Biochemist: What stands out on this target is a glutamate on a helix, a negative charge facing the heavy chain of an antibody Fv. The target is a DUF4258 domain-containing protein from Desulfurococcaceae. Here are the two sequences we need.

Target sequence: MKIRYTLHALERIHQRGIAKELVEECIRNPDRDEKLEYAHRCIKKLNDMVLIVIYRKDNDSIMILTAFKSTKSINIYRIAAFTY

Starting antibody, heavy chain then light chain: VH: QVQLTESGPGLVAPSQSLSITCTVSGFSLTSSSVHWVRQPPGKGLEWLVVISYSGIKYYNSALKSRLSISKDNSKSQVFLKMNSLQTDDTAMYYCAREDPDDYWGQGTTLTVSS VL: DIELTQSPATLSVTPGDSVSLSCRASQSVFNYLHWYQQKSHESPRLLIKYASQSLSGIPSRFSGSGSGTDFTLSINSVETEDFGMYFCQQNSYEQYTFGGGTKLEIK

Predicted starting complex, target first:
């Protein structure tokens, strides 16, 4: 698995104080991973917040588009249902 | 109107250092990233380095040990330094902005010759 | 690092011909692949961004296609003003890479 970033994604992560290691941990071990129309969204629980990473995937290649933290709206029942 | 203008020493001896300046107008260095790209005579384009609007820097890995970049937002200037010049560093040096729209300077020629 | 391989290195054509220029990436760059034109003694000019997006002020005879690792710039009915160098460029990662270029020249 090759994880890469655009310059824009690196700017967003820097501005938001999110370590690349945390983004990559979310990619490797997500609590939820959802396919969107043109990208994927992985979600990882962080105490009272969630880390959300938007990425594209092409075989073994991963391109991080953005990452952010949110206090909103991960229902723990929906997380369990999604992962299965 | 957006403009980028390179200025440099023109001729430098081997083993010396290059310092070239990109002066920008029509946009703020706090809102756009600036790249340096070079082109040896009769050859292709080689990307060197970027400095982002927030000051994050990424370098061509083959040249990283010899390159540094900085900027002065208030003077609208981006500065490229390259150490330990050799004759194969002879090239046209461009600064460019890619986002939101593509703009290139006219380039400045560097000749490395004894 | 990501390498971009352009072929052919030189393409000799008569005005009015339609041509295709190839760019291949050593690993997927998704659609983060752009095409530049450089005429003699000029700075590069962006022709196509994100593999296939047209730009204002660029003649419609230029079009791009592809994603992942294989990309094509097509020129329908080459004009005399189109002769020069063509470069592909990727920015899918922390670094930017140019292809070696294709020279489009008059036959």
């Amino acid at each position: 698995m090759k994880i890469r970033y655009t310059l824009h994604a690196l700017e967003r992560i820097h501005q938001r104080g999110i370590a690349k290691e945390l983004v990559e941990e979310c990619i490797r071990n997500p609590d939820r991973d959802e396919k969107l129309e043109y990208a994927h969204r992985c979600i990882k629980k962080l105490n009272d917040m969630v880390l959300i990473v938007i990425y594209r995937k092409d075989n073994d290649s991963i391109m991080i588009l953005t990452a952010f933290k949110s206090t909103k709206s991960i229902n723990i029942y929906r997380i369990a249902a999604f992962t299965y | 109107q957006v403009q980028l203008t390179e200025s440099g020493p023109g001729l430098v001896a081997p083993s010396q250092s290059l310092s070239i300046t990109c002066t920008v107008s029509g946009f703020s260095l706090t809102s756009s990233s600036v790249h340096w790209v070079r082109q040896p005579p009769g050859k292709g384009l080689e990307w060197l380095v970027v400095i982002s609007y927030s000051g994050i820097k990424y370098y061509n890995s083959a040249l990283k040990s010899r390159l540094s970049i900085s900027k002065d937002n208030s003077k609208s200037q981006v500065f490229l330094k390259m150490n330990s010049l050799q004759t194969d560093d002879t090239a046209m040096y461009y600064c460019a902005r890619e986002d939101p729209d593509d703009y290139w300077g006219q380039g400045t020629t560097l000749t490395v010759s004894s | 690092d990501i390498e971009l391989t352009q072929s052919p290195a030189t393409l000799s054509v008569t005005p009015g011909d339609s041509v295709s220029l190839s760019c291949r990436a050593s690993q997927s760059v998704f659609n983060y692949l752009h095409w530049y034109q450089q005429k003699s003694h000029e700075s590069p000019r962006l022709l196509i961004k994100y593999a296939s997006q047209s730009l204002s002020g660029i003649p419609s005879r230029f079009s791009g296609s592809g994603s992942g690792t294989d990309f094509t710039l097509s020129i329908n009915s080459v004009e005399t003003e189109d002769f020069g160098m063509y470069f592909c460029q990727q920015n899918s990662y922390e670094q930017y890479t140019f292809g070696g270029g294709t020279k489009l020249e008059i036959k």

Structural biologist: That glutamate is target Glu11. Residues are counted straight along each chain, not by an antibody numbering scheme. In the starting model, heavy-chain Ser52, Tyr53 and Ser54 in CDR-H2 all hydrogen-bond to target residues on this helix, the two serines to Glu11 and the tyrosine to Gln15. Heavy-chain Ile56 and Tyr58 cover its neighbours, His14, Leu7 and Leu10. The light chain sits over the strands, with Phe30 of CDR-L1 lying across target residues 56 to 63 and Tyr93 of CDR-L3 against Arg4 and Met63. Both the complexes and the binding verdicts are computed, read from modelled structures and how favorable their interfaces look, and nothing has been measured.

Biochemist: Trial 1 changes two light-chain serines, Ser28Asn/Ser92Val. Ser28 in CDR-L1 hydrogen-bonds to target Asp58, while Ser92 in CDR-L3 only grazes Arg4, Tyr5, Thr6 and Met63. What is the binding consequence?

Structural biologist: Decline, and a large one by prediction. Neither new side chain is placed with any confidence, so there are no contacts to interpret. Valine does remove a hydroxyl beside polar target residues, which may contribute, but the pair cannot be separated. The starting design stays the best design so far.

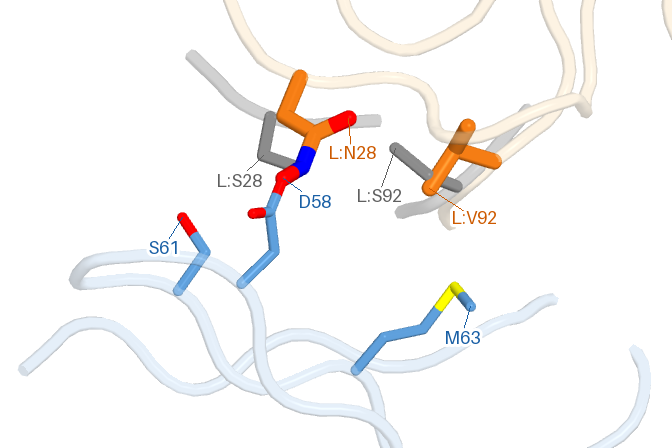
Close-up of light-chain Ser28Asn/Ser92Val, with the old side chains in gray, the new ones in orange and target residues Asp58, Ser61 and Met63 in blue. Here and below, any dashes link polar atoms that lie close in one sampled model; the discussion ignores those that don't recur across predictions.

Biochemist: Trial 2 is a single substitution, heavy-chain Val50Pro, at the start of CDR-H2. Val50 makes only light contact with target Leu7. What is the verdict?

Structural biologist: Detrimental, with a large predicted loss. The model has no trustworthy position for Pro50. Since the valine touches so little, the lost contact is unlikely to be the cause; proline's rigid ring probably disturbs the loop itself. The starting design is kept.

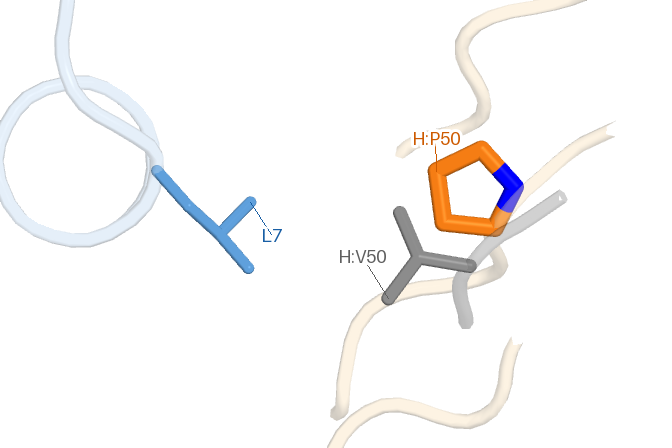
Close-up of heavy-chain Val50Pro, with target residue Leu7.

Biochemist: Trial 3 joins heavy-chain Tyr58Met/light-chain Ser28Val. Tyr58 lies against target Leu7 and Leu10, and Ser28 has its hydrogen bond to Asp58. How would you characterise the outcome?

Structural biologist: Unchanged binding, as far as the prediction can tell. Met58 still covers both leucines, as a nonpolar side chain plausibly can. Val28 stays against Asp58 but loses the hydrogen bond. Nearby, heavy-chain Ile56 picks up Leu10 and light-chain Phe30 lets go of Ile62. With no gain to bank, the starting design remains the reference.

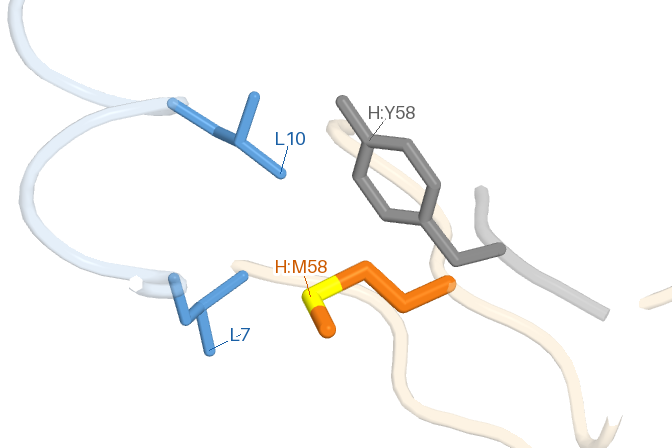
Close-up of heavy-chain Tyr58Met, with target residues Leu7 and Leu10.

Biochemist: Trial 4 is heavy-chain Tyr53Lys/light-chain Leu55Val. Tyr53 lies against target Glu11 and Gln15 and hydrogen-bonds to Gln15. Leu55, in CDR-L2, has no steady contact with the target. Does the pair strengthen binding?

Structural biologist: Yes, the prediction has it strengthening binding by a large margin. Lys53 gives up Gln15 but keeps its place against Glu11, and the backbone of heavy-chain Ser54 adds a hydrogen bond to that glutamate. There are costs: Ser52 loses some contact with Glu11, and light-chain Glu94 loses its salt bridge with target Lys20. A positive side chain beside Glu11 is the likely benefit, although no salt bridge appears between them. Val55 still touches nothing, so the lysine is the likelier source, but the two were not tested apart. Both substitutions are carried forward.

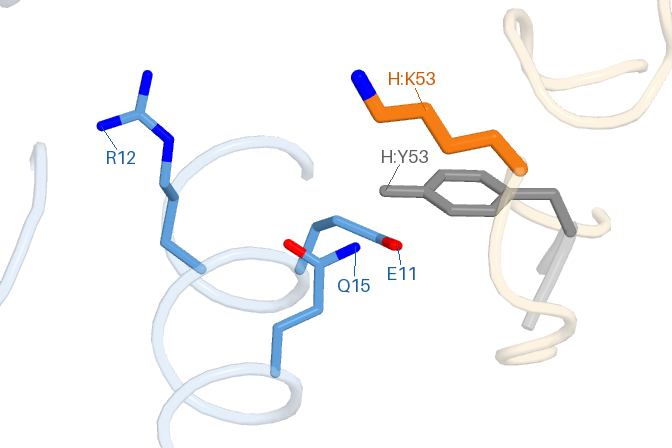
Close-up of heavy-chain Tyr53Lys, with target residues Glu11, Arg12 and Gln15.

Biochemist: Trial 5 builds on that design with light-chain Tyr32His/Ser92Arg. Tyr32 in CDR-L1 lies against target Thr6 and Met63, and Ser92 still makes only light contact with Arg4 and its neighbours. What does this do to binding?

Structural biologist: It weakens binding severely, according to the model, and neither new side chain has a dependable position. Arg92 would bring a positive charge close to target Arg4, which could repel it. How much His32 adds to the damage is unknown. The best design so far is still the one with Lys53 and Val55.

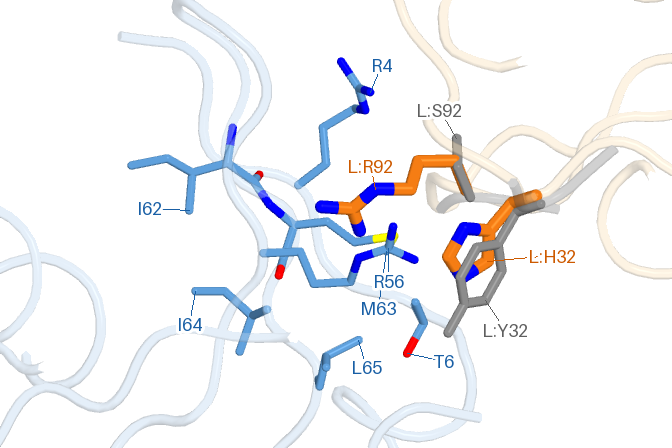
Close-up of light-chain Tyr32His/Ser92Arg, laid onto the earlier design's pose, with target residues Arg4, Thr6, Arg56, Ile62, Met63, Ile64 and Leu65.

Biochemist: Trial 6 is light-chain Phe30Arg/Asn31Tyr. Phe30 spans target Arg56, Lys57, Asp58, Ser61, Ile62 and Met63, and Asn31 hydrogen-bonds to Arg56. Can you tell me how binding shifts, if at all?

Structural biologist: It shifts sharply downward in the prediction, and the model cannot settle either residue. Replacing a nonpolar ring with a positive charge beside Arg56 and Lys57 is a plausible problem, though Asn31Tyr may share the blame. Neither substitution is kept.

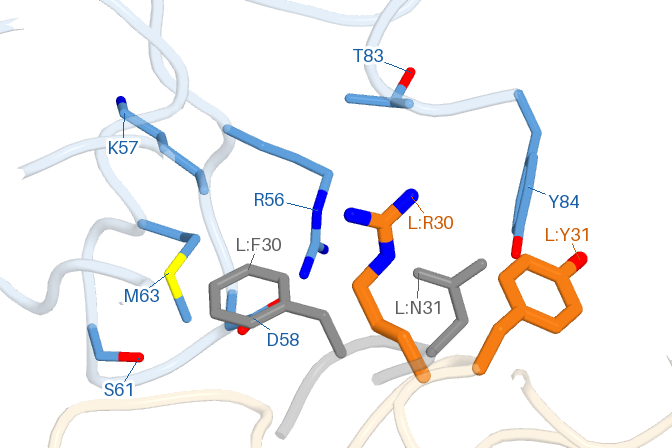
Close-up of light-chain Phe30Arg/Asn31Tyr, with target residues Arg56, Lys57, Asp58, Ser61, Met63, Thr83 and Tyr84.

Biochemist: Trial 7 tests one position alone, light-chain Tyr32Ile. The tyrosine touches target Thr6 and Met63. One word again for the consequence?

Structural biologist: Decline, again predicted to be large. Ile32 still meets Met63 but no longer Thr6, and the backbone of light-chain Ser28 loses a hydrogen bond to target Arg4. Isoleucine is smaller and has no aromatic ring, so it probably fills the site less well. Tyr32 stays.

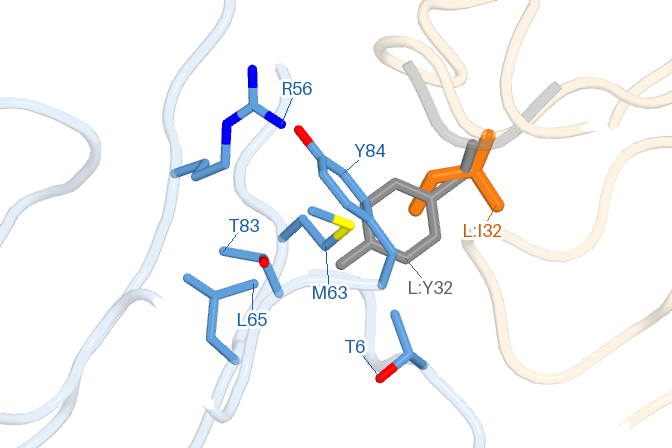
Close-up of light-chain Tyr32Ile, with target residues Thr6, Arg56, Met63, Leu65, Thr83 and Tyr84.

Biochemist: Trial 8 puts two arginines into CDR-L3, light-chain Tyr93Arg/Tyr96Arg. In the current design Tyr93 lies against target Arg4, and Tyr96 just reaches Leu7. Your verdict?

Structural biologist: Detrimental, with a large expected loss of binding. Neither arginine can be placed reliably. Like charges are the simplest suspect, since Arg93 would replace a neutral side chain right beside target Arg4. The contribution of Arg96 cannot be separated. Both tyrosines remain.

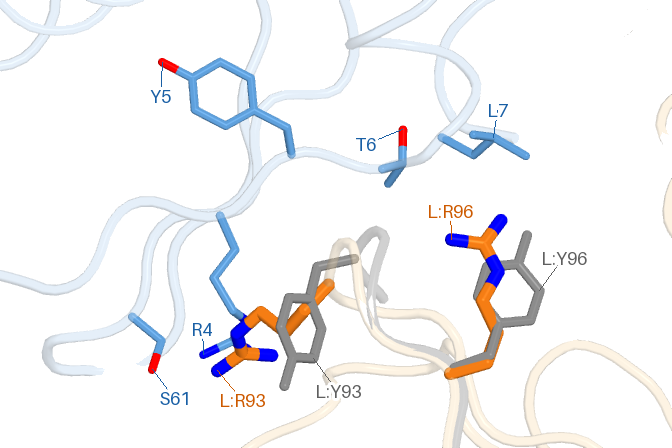
Close-up of light-chain Tyr93Arg/Tyr96Arg, laid onto the earlier design's pose, with target residues Arg4, Tyr5, Thr6, Leu7 and Ser61.

Biochemist: Trial 9 returns to position 30 with light-chain Phe30Ile/Tyr96Ala. Phe30 has the same broad contact from Arg56 to Met63, and Tyr96 the same slight one with Leu7. How do you characterise the result?

Structural biologist: Impaired binding, by a wide predicted margin. Ile30 still touches Arg56, Lys57 and Asp58 but loses Ser61, Ile62 and Met63, and Ala96 has no steady contact. Light-chain Glu94 regains its salt bridge with Lys20 but leaves Leu10, while heavy-chain Val50 leaves Leu7. The smaller Ile30 probably cannot span the same patch, though Ala96 may also cost something. The best design so far does not change.

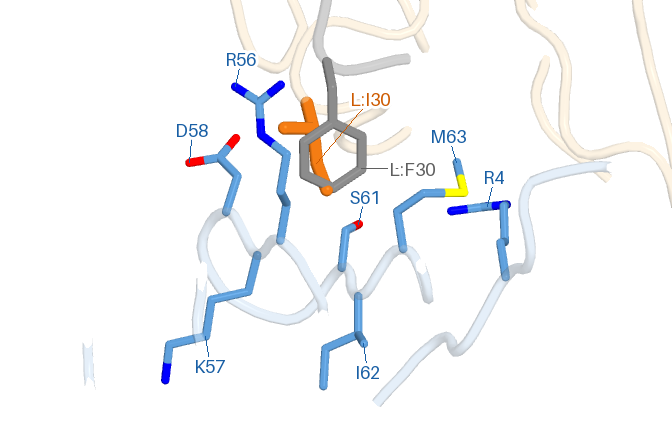
Close-up of light-chain Phe30Ile, with target residues Arg4, Arg56, Lys57, Asp58, Ser61, Ile62 and Met63.

Biochemist: Trial 10 is heavy-chain Ile56Thr/light-chain Phe30Met. Ile56 rests on target Glu11 and His14, and Phe30 is as before. Does this strengthen binding?

Structural biologist: No, binding is predicted to get much weaker. Neither replacement has a position worth reading. Both give something up, nonpolar bulk at heavy-chain 56 and an aromatic ring at light-chain 30, but which loss matters more is unresolved. Ile56 and Phe30 are retained.

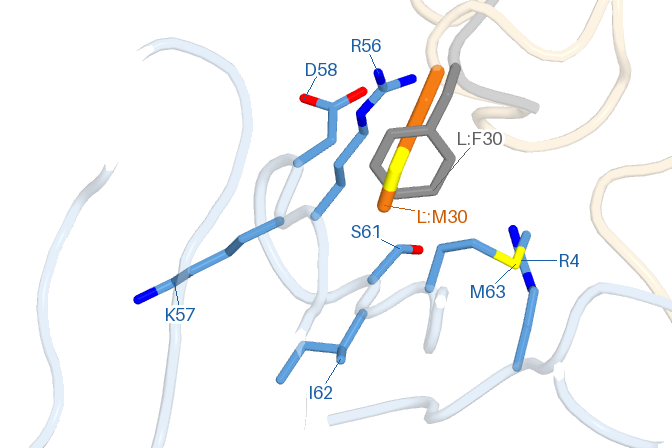
Close-up of light-chain Phe30Met, with target residues Arg4, Arg56, Lys57, Asp58, Ser61, Ile62 and Met63.

Biochemist: Trial 11 is heavy-chain Lys53Arg/light-chain Gln27Gly. Lys53 lies against target Glu11, and Gln27 in CDR-L1 hydrogen-bonds to Lys2 and Arg4. What does the pair do to binding?

Structural biologist: It weakens binding in the prediction, plainly but less drastically than many of the others. Arg53 now only skims Glu11, so positive charge alone does not secure that contact. Gly27 has no side chain, and both of glutamine's hydrogen bonds vanish. Heavy-chain Ser52 gains contact with Leu7, evidently not enough to compensate. Either substitution could be responsible, and neither is adopted.

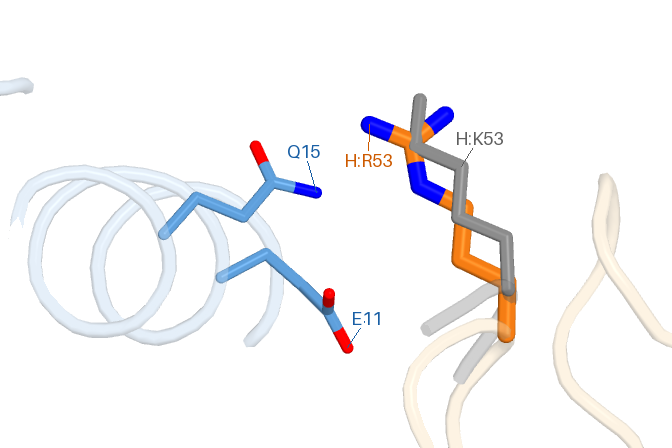
Close-up of heavy-chain Lys53Arg, with target residues Glu11 and Gln15.

Biochemist: Trial 12 is light-chain Tyr93Met on its own. Tyr93 lies against target Arg4. How does binding shift, if at all?

Structural biologist: It shifts upward, a plain predicted gain. Met93 keeps the contact with Arg4. Around it, light-chain Ser92 gains a hydrogen bond to Arg4, and Tyr96 moves more firmly against Leu7. A slimmer, uncharged side chain may simply let its neighbours settle better. Met93 joins the best design so far.

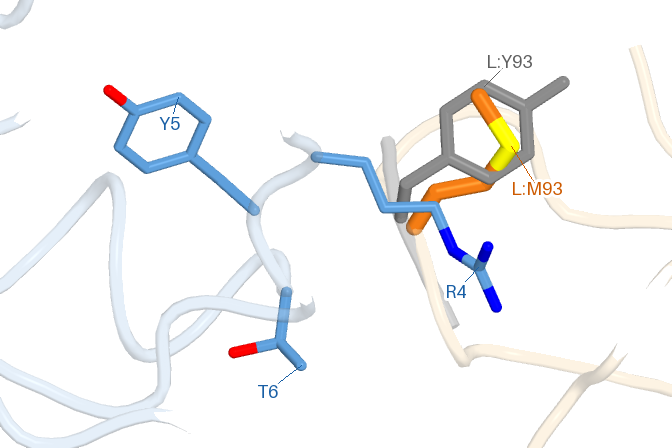
Close-up of light-chain Tyr93Met, with target residues Arg4, Tyr5 and Thr6.

Biochemist: Trial 13 starts from the Met93 design and makes heavy-chain Tyr58Ile/light-chain Ser28Thr. Tyr58 covers target Leu7 and Leu10. Ser28 hydrogen-bonds to Asp58, and its backbone does so to Arg4. A verdict on the consequence?

Structural biologist: Improvement, of plain size, in the prediction. Thr28 keeps both hydrogen bonds, as expected of another hydroxyl side chain. Ile58 has looser contact with the two leucines than tyrosine had, while heavy-chain Ile56 gains Leu10. Phe30 loses Ser61 and Tyr96 loses Leu7. These contacts do not really explain a gain, and the credit cannot be divided. Both substitutions go forward.

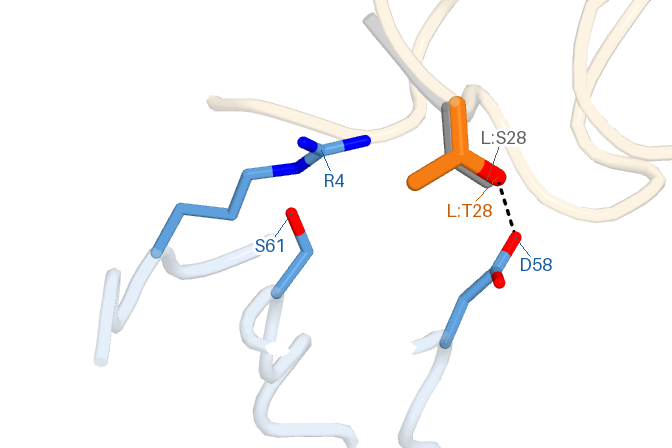
Close-up of light-chain Ser28Thr, with target residues Arg4, Asp58 and Ser61.

Biochemist: Trial 14 is heavy-chain Ser54Thr/light-chain Phe30Asn. Ser54 holds target Glu11 through both its side chain and its backbone. Phe30 now covers Arg56, Lys57, Asp58 and Met63. The verdict?

Structural biologist: Detrimental, with a large drop predicted. Thr54 keeps the side-chain hydrogen bond and adds contact with Glu11 and Gln15, but the backbone one is gone. Asn30 touches only Met63, and the backbone of light-chain Ser92 loses its hydrogen bond to Arg4. Asparagine is small and polar, probably a poor substitute for a broad ring, but the threonine cannot be cleared. The previous design holds.

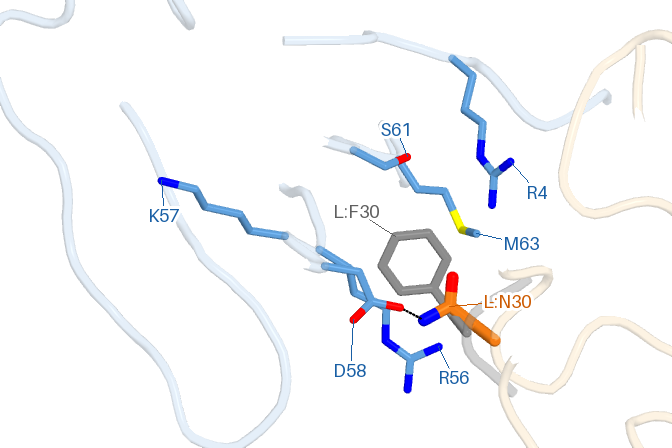
Close-up of light-chain Phe30Asn, with target residues Arg4, Arg56, Lys57, Asp58, Ser61 and Met63.

Biochemist: Trial 15 is light-chain Thr28Leu alone. Thr28 hydrogen-bonds to target Asp58 and, through its backbone, to Arg4. How would you characterise the outcome?

Structural biologist: Impaired binding, a plain predicted loss. Leu28 keeps the backbone bond and still lies against Asp58, but has no polar group to bond to it. Tyr96 regains Leu7 without rescuing the design. The missing hydrogen bond is the likely cost, with a caution: Val28 lost it too, in an earlier design and alongside Tyr58Met, with no net change. Thr28 stays.

Biochemist: Trial 16 is heavy-chain Ile58Met/light-chain Phe30Leu. Ile58 only lightly meets target Leu7 and Leu10, and Phe30 covers Arg56, Lys57, Asp58 and Met63. Does binding get stronger?

Structural biologist: No, it is predicted to get much weaker. Met58 actually covers both leucines more fully. Leu30, however, keeps only Arg56 and Met63, and neighbouring Asn31 loses its hydrogen bond to Arg56. Light-chain Glu94 gains contact with Tyr5. The trouble more likely lies on the light-chain side, where leucine lacks the flat ring, but that remains an inference from a pair. Neither substitution is kept.

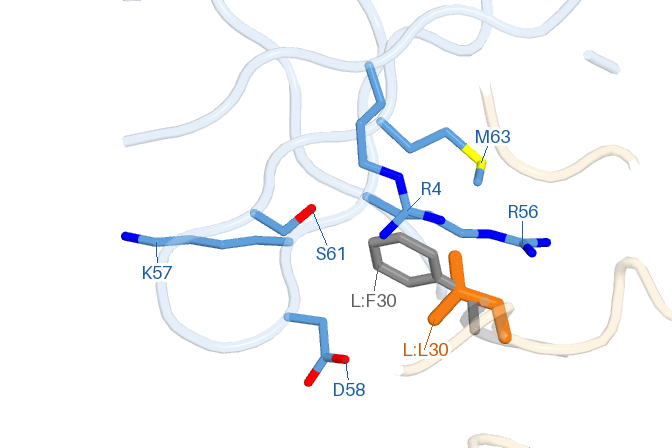
Close-up of light-chain Phe30Leu, with target residues Arg4, Arg56, Lys57, Asp58, Ser61 and Met63.

Biochemist: Trial 17 is heavy-chain Ser52Gly/light-chain Phe30His. Ser52 hydrogen-bonds to target Glu11, and Phe30 has the contacts you just described. What happens to binding?

Structural biologist: The model has it weakening greatly. Gly52 has no side chain to hold Glu11. The backbone of Lys53 now bonds to Glu11, though its other contact there is lost, and Ser54 gains a hydrogen bond to His14. His30 keeps Arg56 and Met63 but not Lys57 or Asp58, and the Ser92 backbone bond to Arg4 disappears. Histidine is aromatic too, but smaller and more polar, so a ring alone may not be enough. The blame stays shared, and the best design so far is unchanged.

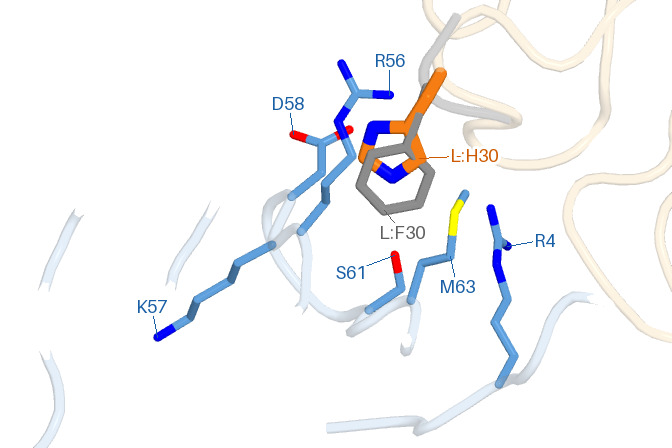
Close-up of light-chain Phe30His, with target residues Arg4, Arg56, Lys57, Asp58, Ser61 and Met63.

Biochemist: Trial 18 brings in two large rings, heavy-chain Ile58Trp/light-chain Tyr32Trp. Ile58 lightly meets target Leu7 and Leu10, and Tyr32 lies against Thr6 and Met63. How does binding shift?

Structural biologist: It shifts downward, a plain predicted loss, even though contacts are added. Trp58 reaches Thr6, Leu7 and Leu10, and Trp32 adds Leu65 to its two. Ser52 and Ile56 also gain Leu7, and Phe30 regains Ser61. In exchange, the backbone hydrogen bonds from light-chain Ser92 to Arg4 and from Glu94 to Tyr5 are lost, as is Glu94's contact with Leu10. The extra bulk may push CDR-L3 away. Neither tryptophan is adopted.

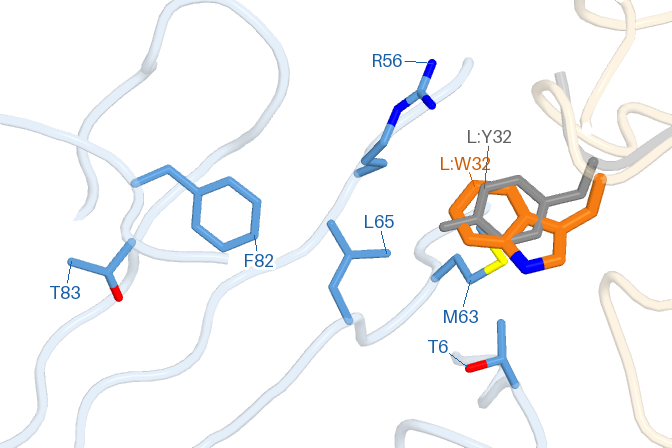
Close-up of light-chain Tyr32Trp, with target residues Thr6, Arg56, Met63, Leu65, Phe82 and Thr83.

Biochemist: So which design comes out on top?

Structural biologist: The one from trial 13. It carries heavy-chain Tyr53Lys and Tyr58Ile with light-chain Ser28Thr, Leu55Val and Tyr93Met, and it is predicted to bind far better than the start.

Final antibody, heavy chain then light chain: VH: QVQLTESGPGLVAPSQSLSITCTVSGFSLTSSSVHWVRQPPGKGLEWLVVISKSGIKIYNSALKSRLSISKDNSKSQVFLKMNSLQTDDTAMYYCAREDPDDYWGQGTTLTVSS VL: DIELTQSPATLSVTPGDSVSLSCRASQTVFNYLHWYQQKSHESPRLLIKYASQSVSGIPSRFSGSGSGTDFTLSINSVETEDFGMYFCQQNSMEQYTFGGGTKLEIK

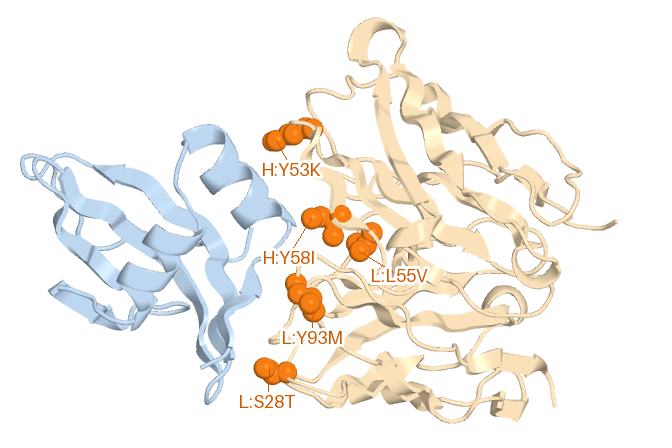
The whole final complex, with the target in pale blue, the binder in pale orange and the side chains that differ from the start as orange spheres.

Biochemist: What does this target want from a binder, then?

Structural biologist: On the helix, the predictions favor small hydrogen-bonding residues at heavy-chain 52 and 54, where serine holds Glu11, and lysine at 53. Arginine at 53 looks worse, though it was tried only alongside the loss of Gln27. Heavy-chain 56 seems to want a nonpolar side chain against Leu10 and His14. Position 58 accepts isoleucine, and more contact there brought no predicted gain. Proline at 50 is best avoided.

Biochemist: And on the strands?

Structural biologist: Keep light-chain Phe30 over Arg56, Lys57, Asp58 and Met63. All six replacements coincided with large predicted losses, although each came with a partner. Keep Tyr32, since isoleucine fails there even alone. Position 28 favors a small hydroxyl side chain that can bond to Asp58, Asn31 offers a hydrogen bond to Arg56, and Gln27 offers one to Arg4. At 93, uncharged methionine suits Arg4, while the variants that put arginine at 92 or 93 did badly. Whether any of these designs really binds is unknown; this is only what the predictions favor.